Student: The target is a DUF4304 domain-containing protein from Bacilli.

Target sequence: MASERDEMIKALKMILIPLLREKGFKGSFPHFRRKLTNRIDLISFFFDRYGGGFTVEIGASPSNGFTIKGGPHIPPNKVNTTHHVPQTWLEPFEGHDSFRYDEEPVPDDIYEKLAYEVVSLLPKAEEWWNSDKIARIIEKKTKQQGYINFD

Starting minibinder: MSEKEKELIENILFMLGKLVQQMGPYSEEGEKAKEKIKELLEEGGGYEEQKELFKEIAEELKKNVSEEDMEANFEEQVEEIKKLFEFLIKLKNQ

Predicted structure:
Amino acid sequence: MASERDEMIKALKMILIPLLREKGFKGSFPHFRRKLTNRIDLISFFFDRYGGGFTVEIGASPSNGFTIKGGPHIPPNKVNTTHHVPQTWLEPFEGHDSFRYDEEPVPDDIYEKLAYEVVSLLPKAEEWWNSDKIARIIEKKTKQQGYINFD
Amino acid sequence: MSEKEKELIENILFMLGKLVQQMGPYSEEGEKAKEKIKELLEEGGGYEEQKELFKEIAEELKKNVSEEDMEANFEEQVEEIKKLFEFLIKLKNQ
């Protein structure tokens, strides 16, 4: 019998991931990337191993990947929100830090409901990715990394 | 402390925080381990010993990871943090 986590992932894969791919995201669960001319948009899913919930993190990276000064370069196809890039999380409609599928009484369609809730928050993610603040941060890091990456 | 050392340390602490968060819902042991590494890194020096401490903590945290909890993703995160420690060690030895 599939676990509750597996059911939640299945709902995300059926409902949310096709929309992400339509919007240009690539990758595989739990990390997705949308490469643009000037940046990489990031979205990742992190499951609470004991609490019956997950968080959705969104982030941004320079288009050529992420260089840690004095350290490694993380290529564009490997960067995700576990790296120290600009990032935030999508807040569920109710005042939780995560999307919960373990709060009694649990509706029969809880997994689909949560996947659709994440879909409804995608416009907020787009606003964040397209904000002037993110554009300035990424432009600055791109200039710094562009020199390092070519040498 | 150089700018490169500061950058590496910030990234270690950030990535360690993500690793501890994934052991959820709440882990007092994980938070204590994170704070200990933070204290040692802020003092600077002794990075070989701090790397070994991290490896011990990672083994303890791994006990809470099941095969179904994307063990490969956890292991990749641990290896990335170890690599950052290796950069710190090399930088200190120059």

All structures and binding outcomes here are computed, not measured.

What happens with Lys18Leu and Asp69Ile in the binder?

Tutor: A large predicted loss, leaving no reliable pose. Lys18, in helix 1, originally forms a salt bridge with target Glu57 and hydrogen bonds to Gln87 and the Thr81 backbone. Leucine's side chain can do neither, which probably matters more than changing Asp69, a helix 4 residue without a steady contact.

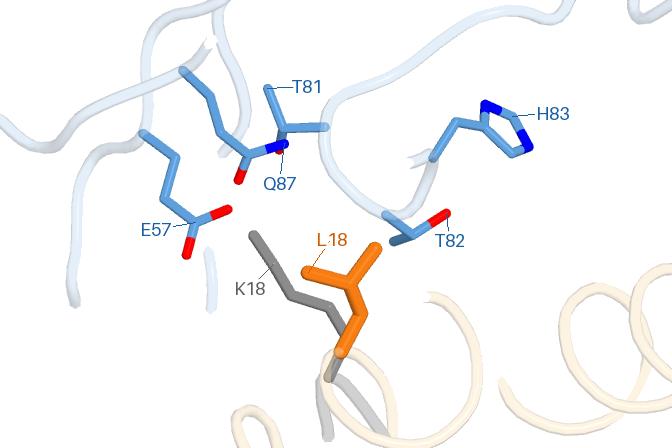
Lys18Leu overlaid on the earlier pose near Glu57, Thr81 and Gln87, with the old side chain gray, the new orange and target residues blue. In every panel, a dashed line is a polar contact in that particular model; some don't hold up in repeat predictions, and the text doesn't count them.

Student: And Lys4Glu with Phe87His?

Tutor: Predicted binding is essentially unchanged, so the starting design stays. In helix 1, either residue at position 4 rests against target Lys69 and Gly70. In helix 4, histidine keeps phenylalanine's packing on target Gly71 and Pro72 and hydrogen-bonds to the Gly70 backbone.

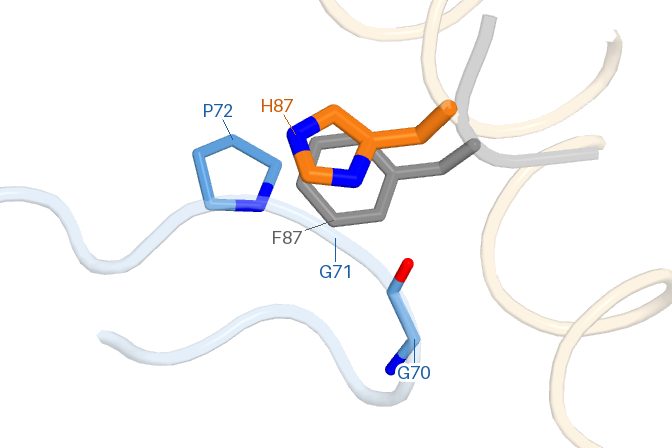
Phe87His beside target Gly70, Gly71 and Pro72.

Student: What about Glu68Lys and Gln77Glu, both in helix 4?

Tutor: A predicted gain, and both carry forward. Position 77 trades packing on target Thr82 for a hydrogen bond to His31, a suitable partner for a carboxylate. Position 68 has no steady contact either way. Binder Glu3 and Asp69 also gain salt bridges to target Lys69 and Lys13, respectively. Neither substitution can take sole credit.

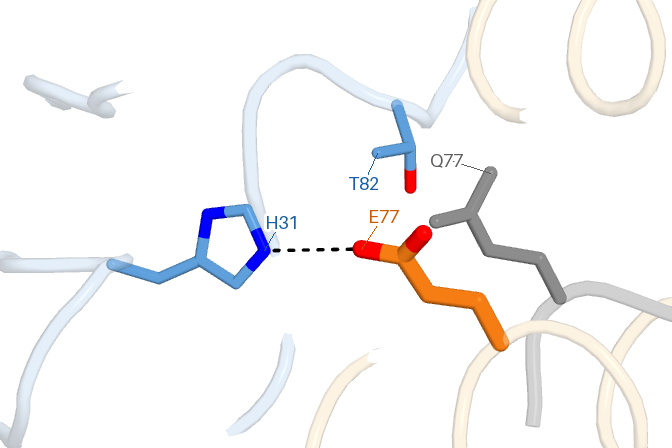
Gln77Glu with target His31 and Thr82.

Student: What does Gly45Ala do on top of those?

Tutor: It makes a better predicted binder and joins the best design so far. Neither residue at this loop position holds a target contact, but binder Pro25 and Tyr26 gain hydrogen bonds to target Arg49. Alanine restricts the backbone more than glycine, so it may help indirectly by steadying the fold.

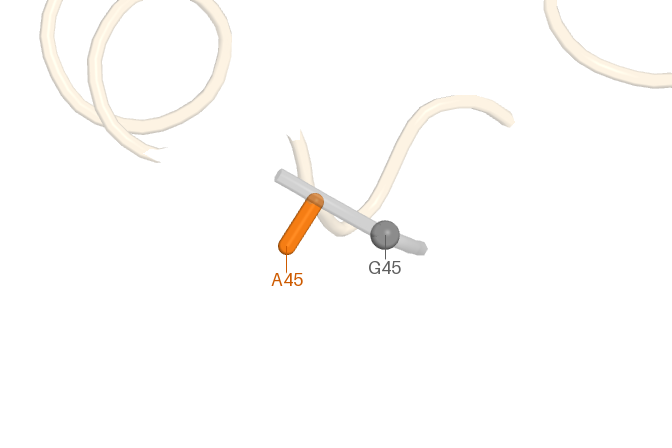
Gly45Ala, with no target residue close enough to draw.

Student: How does Gln22Asn compare with that design?

Tutor: It is a much poorer predicted binder. Gln22, in helix 1, lies against target Phe46 and Phe47, while the shorter asparagine only grazes them. The pose shifts and the new Arg49 hydrogen bonds disappear, suggesting that reach matters here.

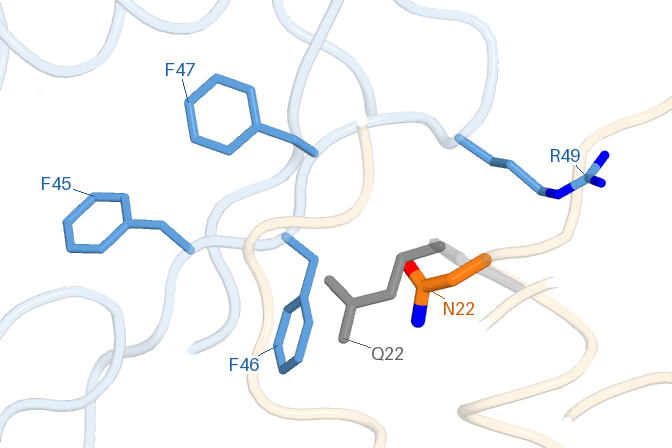
Gln22Asn near target Phe46, Phe47 and Arg49.

Student: And Lys4Glu by itself?

Tutor: A predicted loss. Lysine touches target Gly70, and glutamate touches both Gly70 and Lys69, so the contacts don't explain it. The earlier neutral result had a different background and included Phe87His.

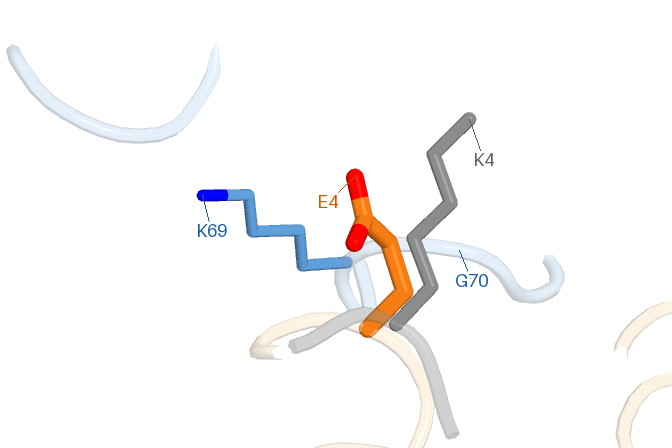
Lys4Glu beside target Lys69 and Gly70.

Student: What about Glu42Lys with Phe87Asn?

Tutor: This variant is a poorer predicted binder. Position 42, in helix 2, has no steady contact before or after. Asparagine at 87 merely brushes target Gly70, Gly71 and Pro72, which the phenyl ring covered, making it the likelier cause. The Pro25 and Tyr26 hydrogen bonds to target Arg49 also go.

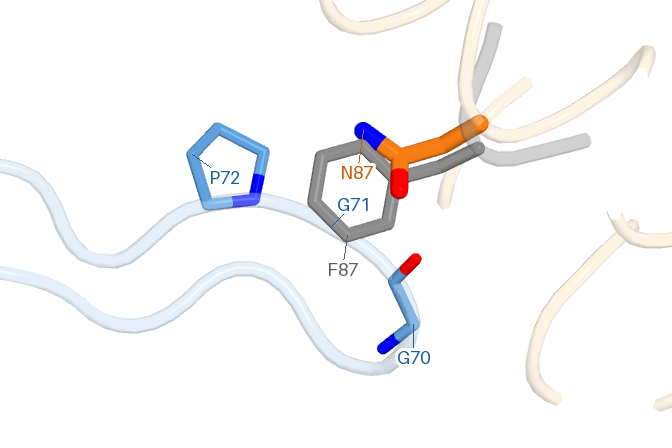
Phe87Asn facing target Gly70, Gly71 and Pro72.

Student: How do Glu67Asp and Asn73Gln fare?

Tutor: They bring a predicted loss. At loop position 67, aspartate preserves the packing on target Ile9 and the salt bridge to Lys13. In helix 4, the longer Gln73 still touches target Pro30 and His31 but loses asparagine's hydrogen bond to His31, a plausible cost.

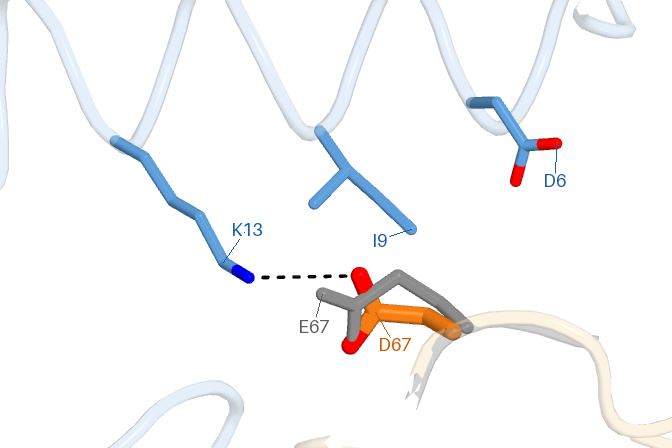
Glu67Asp near target Asp6, Ile9 and Lys13.

Student: And Gln22Asn together with Asn73Gln?

Tutor: The predicted loss is large. Asn22 keeps target Phe46 but loses Phe47, while Gln73 loses Pro30 and the His31 hydrogen bond. Gln22Asn alone already causes a large loss, so Gln73's share is unclear.

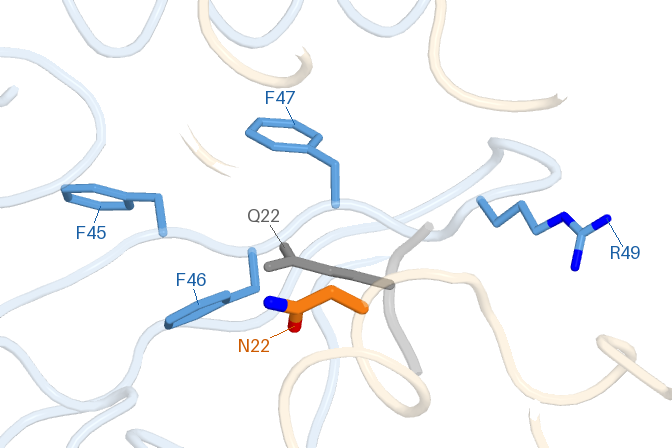
Gln22Asn with target Phe46, Phe47 and Arg49.

Student: What happens with Glu77Leu and Glu80Asn in helix 4?

Tutor: Another large predicted loss. The glutamates hydrogen-bond to target His31 and His83, respectively. Afterwards the pose shifts, Leu77 leans on target Thr82, and Asn80 has no lasting contact. Losing both histidine partners probably hurts, though the two effects can't be separated.

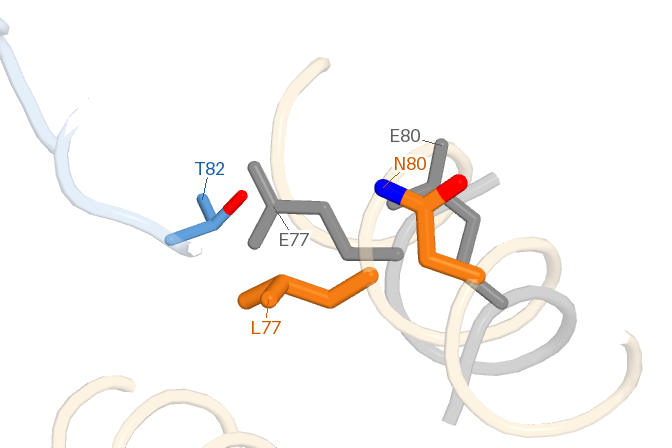
Glu77Leu and Glu80Asn near target Thr82, with the old binder overlaid on the new pose.

Student: And Leu84Ile, in the same helix?

Tutor: It gives a much poorer predicted binder. Both side chains sit against target Ile68 and Pro72, so the local contacts don't explain it. Isoleucine branches nearer the backbone and may disturb helix packing, which would fit binder Leu8 losing target Gly70 and the Pro25 and Tyr26 hydrogen bonds breaking.

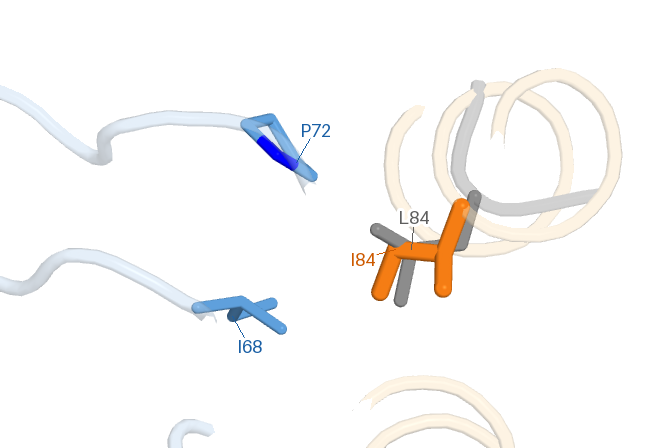
Leu84Ile beside target Ile68 and Pro72.

Student: What does Lys34Leu do?

Tutor: It makes no real predicted difference and isn't kept. Lys34, in helix 2, sits near the similarly positive target Arg49, whereas leucine has no steady contact. Any repulsion relieved seems to matter little.

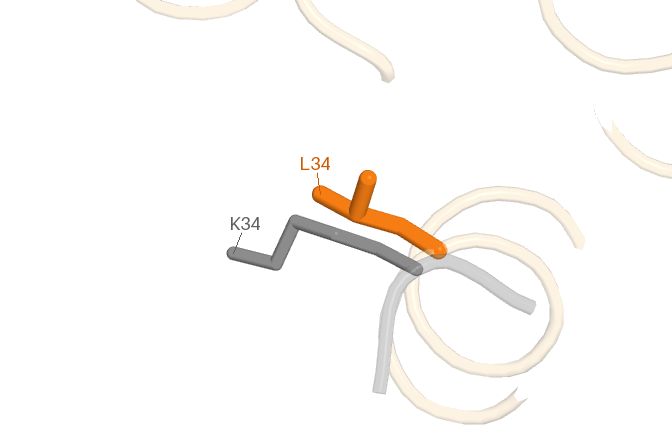
Lys34Leu, with no target residue near enough to show.

Student: How about Ser66Lys and Glu67Gln, in the loop before helix 4?

Tutor: The result is a predicted loss. Lysine gives up serine's hydrogen bond to target Asp6. Glutamine still touches target Ile9 but, being neutral, cannot keep the Lys13 salt bridge. Binder Asn64 also loses its backbone hydrogen bond to target Arg5. Either substitution could be responsible.

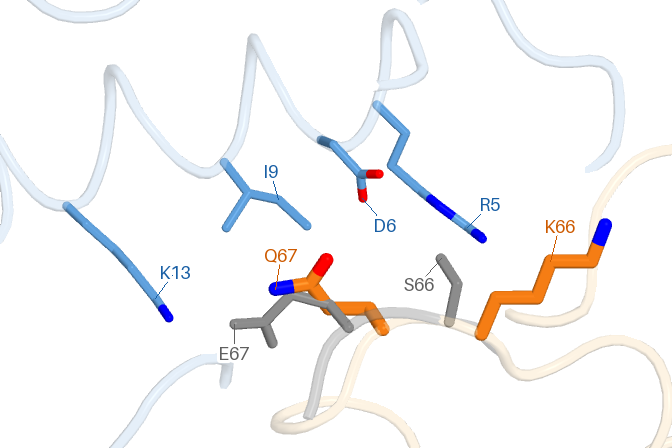
Ser66Lys and Glu67Gln near target Arg5, Asp6, Ile9 and Lys13.

Student: And Phe87Asn alone?

Tutor: A large predicted loss. Of the target's Gly70, Gly71 and Pro72, asparagine retains only Gly71. Glycines leave the backbone exposed, and a flat ring probably covers it better, consistent with histidine being tolerated alongside Lys4Glu. The contacts don't show why the loss is smaller with Glu42Lys present.

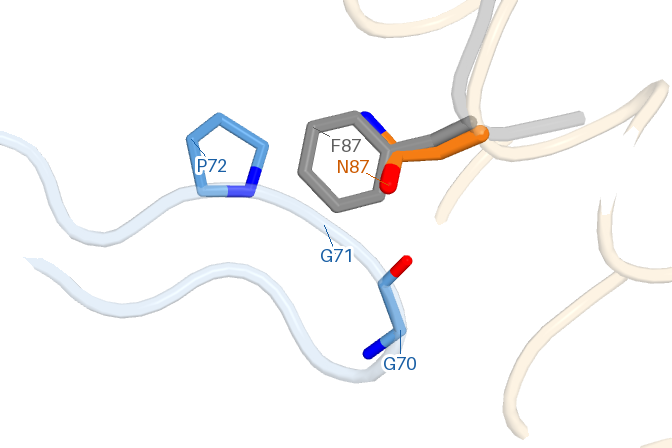
Phe87Asn against target Gly70, Gly71 and Pro72.

Student: What about Glu31Tyr?

Tutor: That variant is a far poorer predicted binder. Glu31, in helix 2, forms a salt bridge with target Arg49, while tyrosine finds no steady partner. The Pro25 and Tyr26 hydrogen bonds vanish too, so the negative charge may help position Arg49 for them.

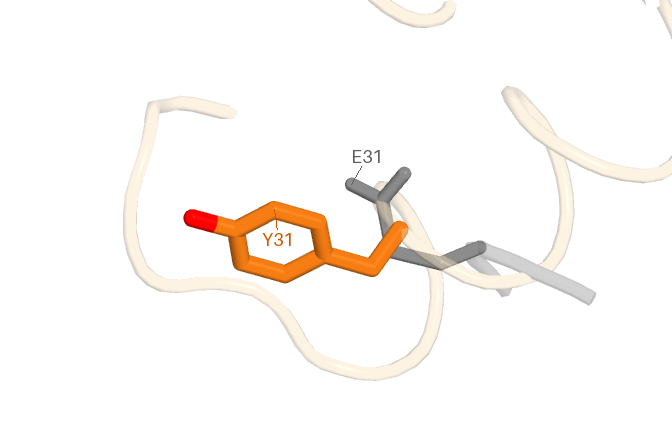
Glu31Tyr, with the old binder overlaid on the new pose and no target residue close enough to draw.

Student: Which design is best overall?

Tutor: The one carrying Gly45Ala, Glu68Lys and Gln77Glu. It is a better predicted binder than the start, with a confidently modelled interface.

Its sequence: MSEKEKELIENILFMLGKLVQQMGPYSEEGEKAKEKIKELLEEGAGYEEQKELFKEIAEELKKNVSEKDMEANFEEEVEEIKKLFEFLIKLKNQ

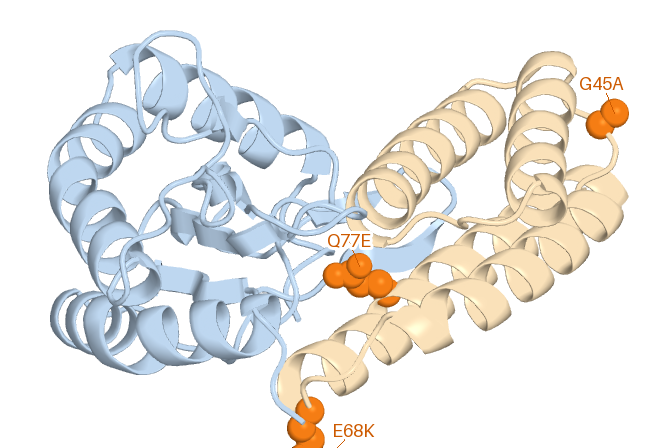
The final complex, with the target pale blue, the binder pale orange and the changed side chains as orange spheres.

Student: So what does this target want from a binder?

Tutor: The predictions favor charged and polar partners in particular places: Lys18 for target Glu57, Glu31 for Arg49, Ser66 for Asp6, an acid at 67 for Lys13, Asn73 and Glu77 for His31, and Glu80 for His83. Several of these rest on paired substitutions, so their individual importance is less certain.

For packing, they favor glutamine's reach at 22 against target Phe46 and Phe47, leucine at 84 against Ile68 and Pro72, and a ring at 87 over Gly70 to Pro72. Away from the interface, they prefer alanine to glycine at 45.

They argue against removing those polar partners, shortening 22, putting asparagine at 87 or introducing Lys4Glu alone. Even a substitution as conservative as Leu84Ile can bring a large predicted loss.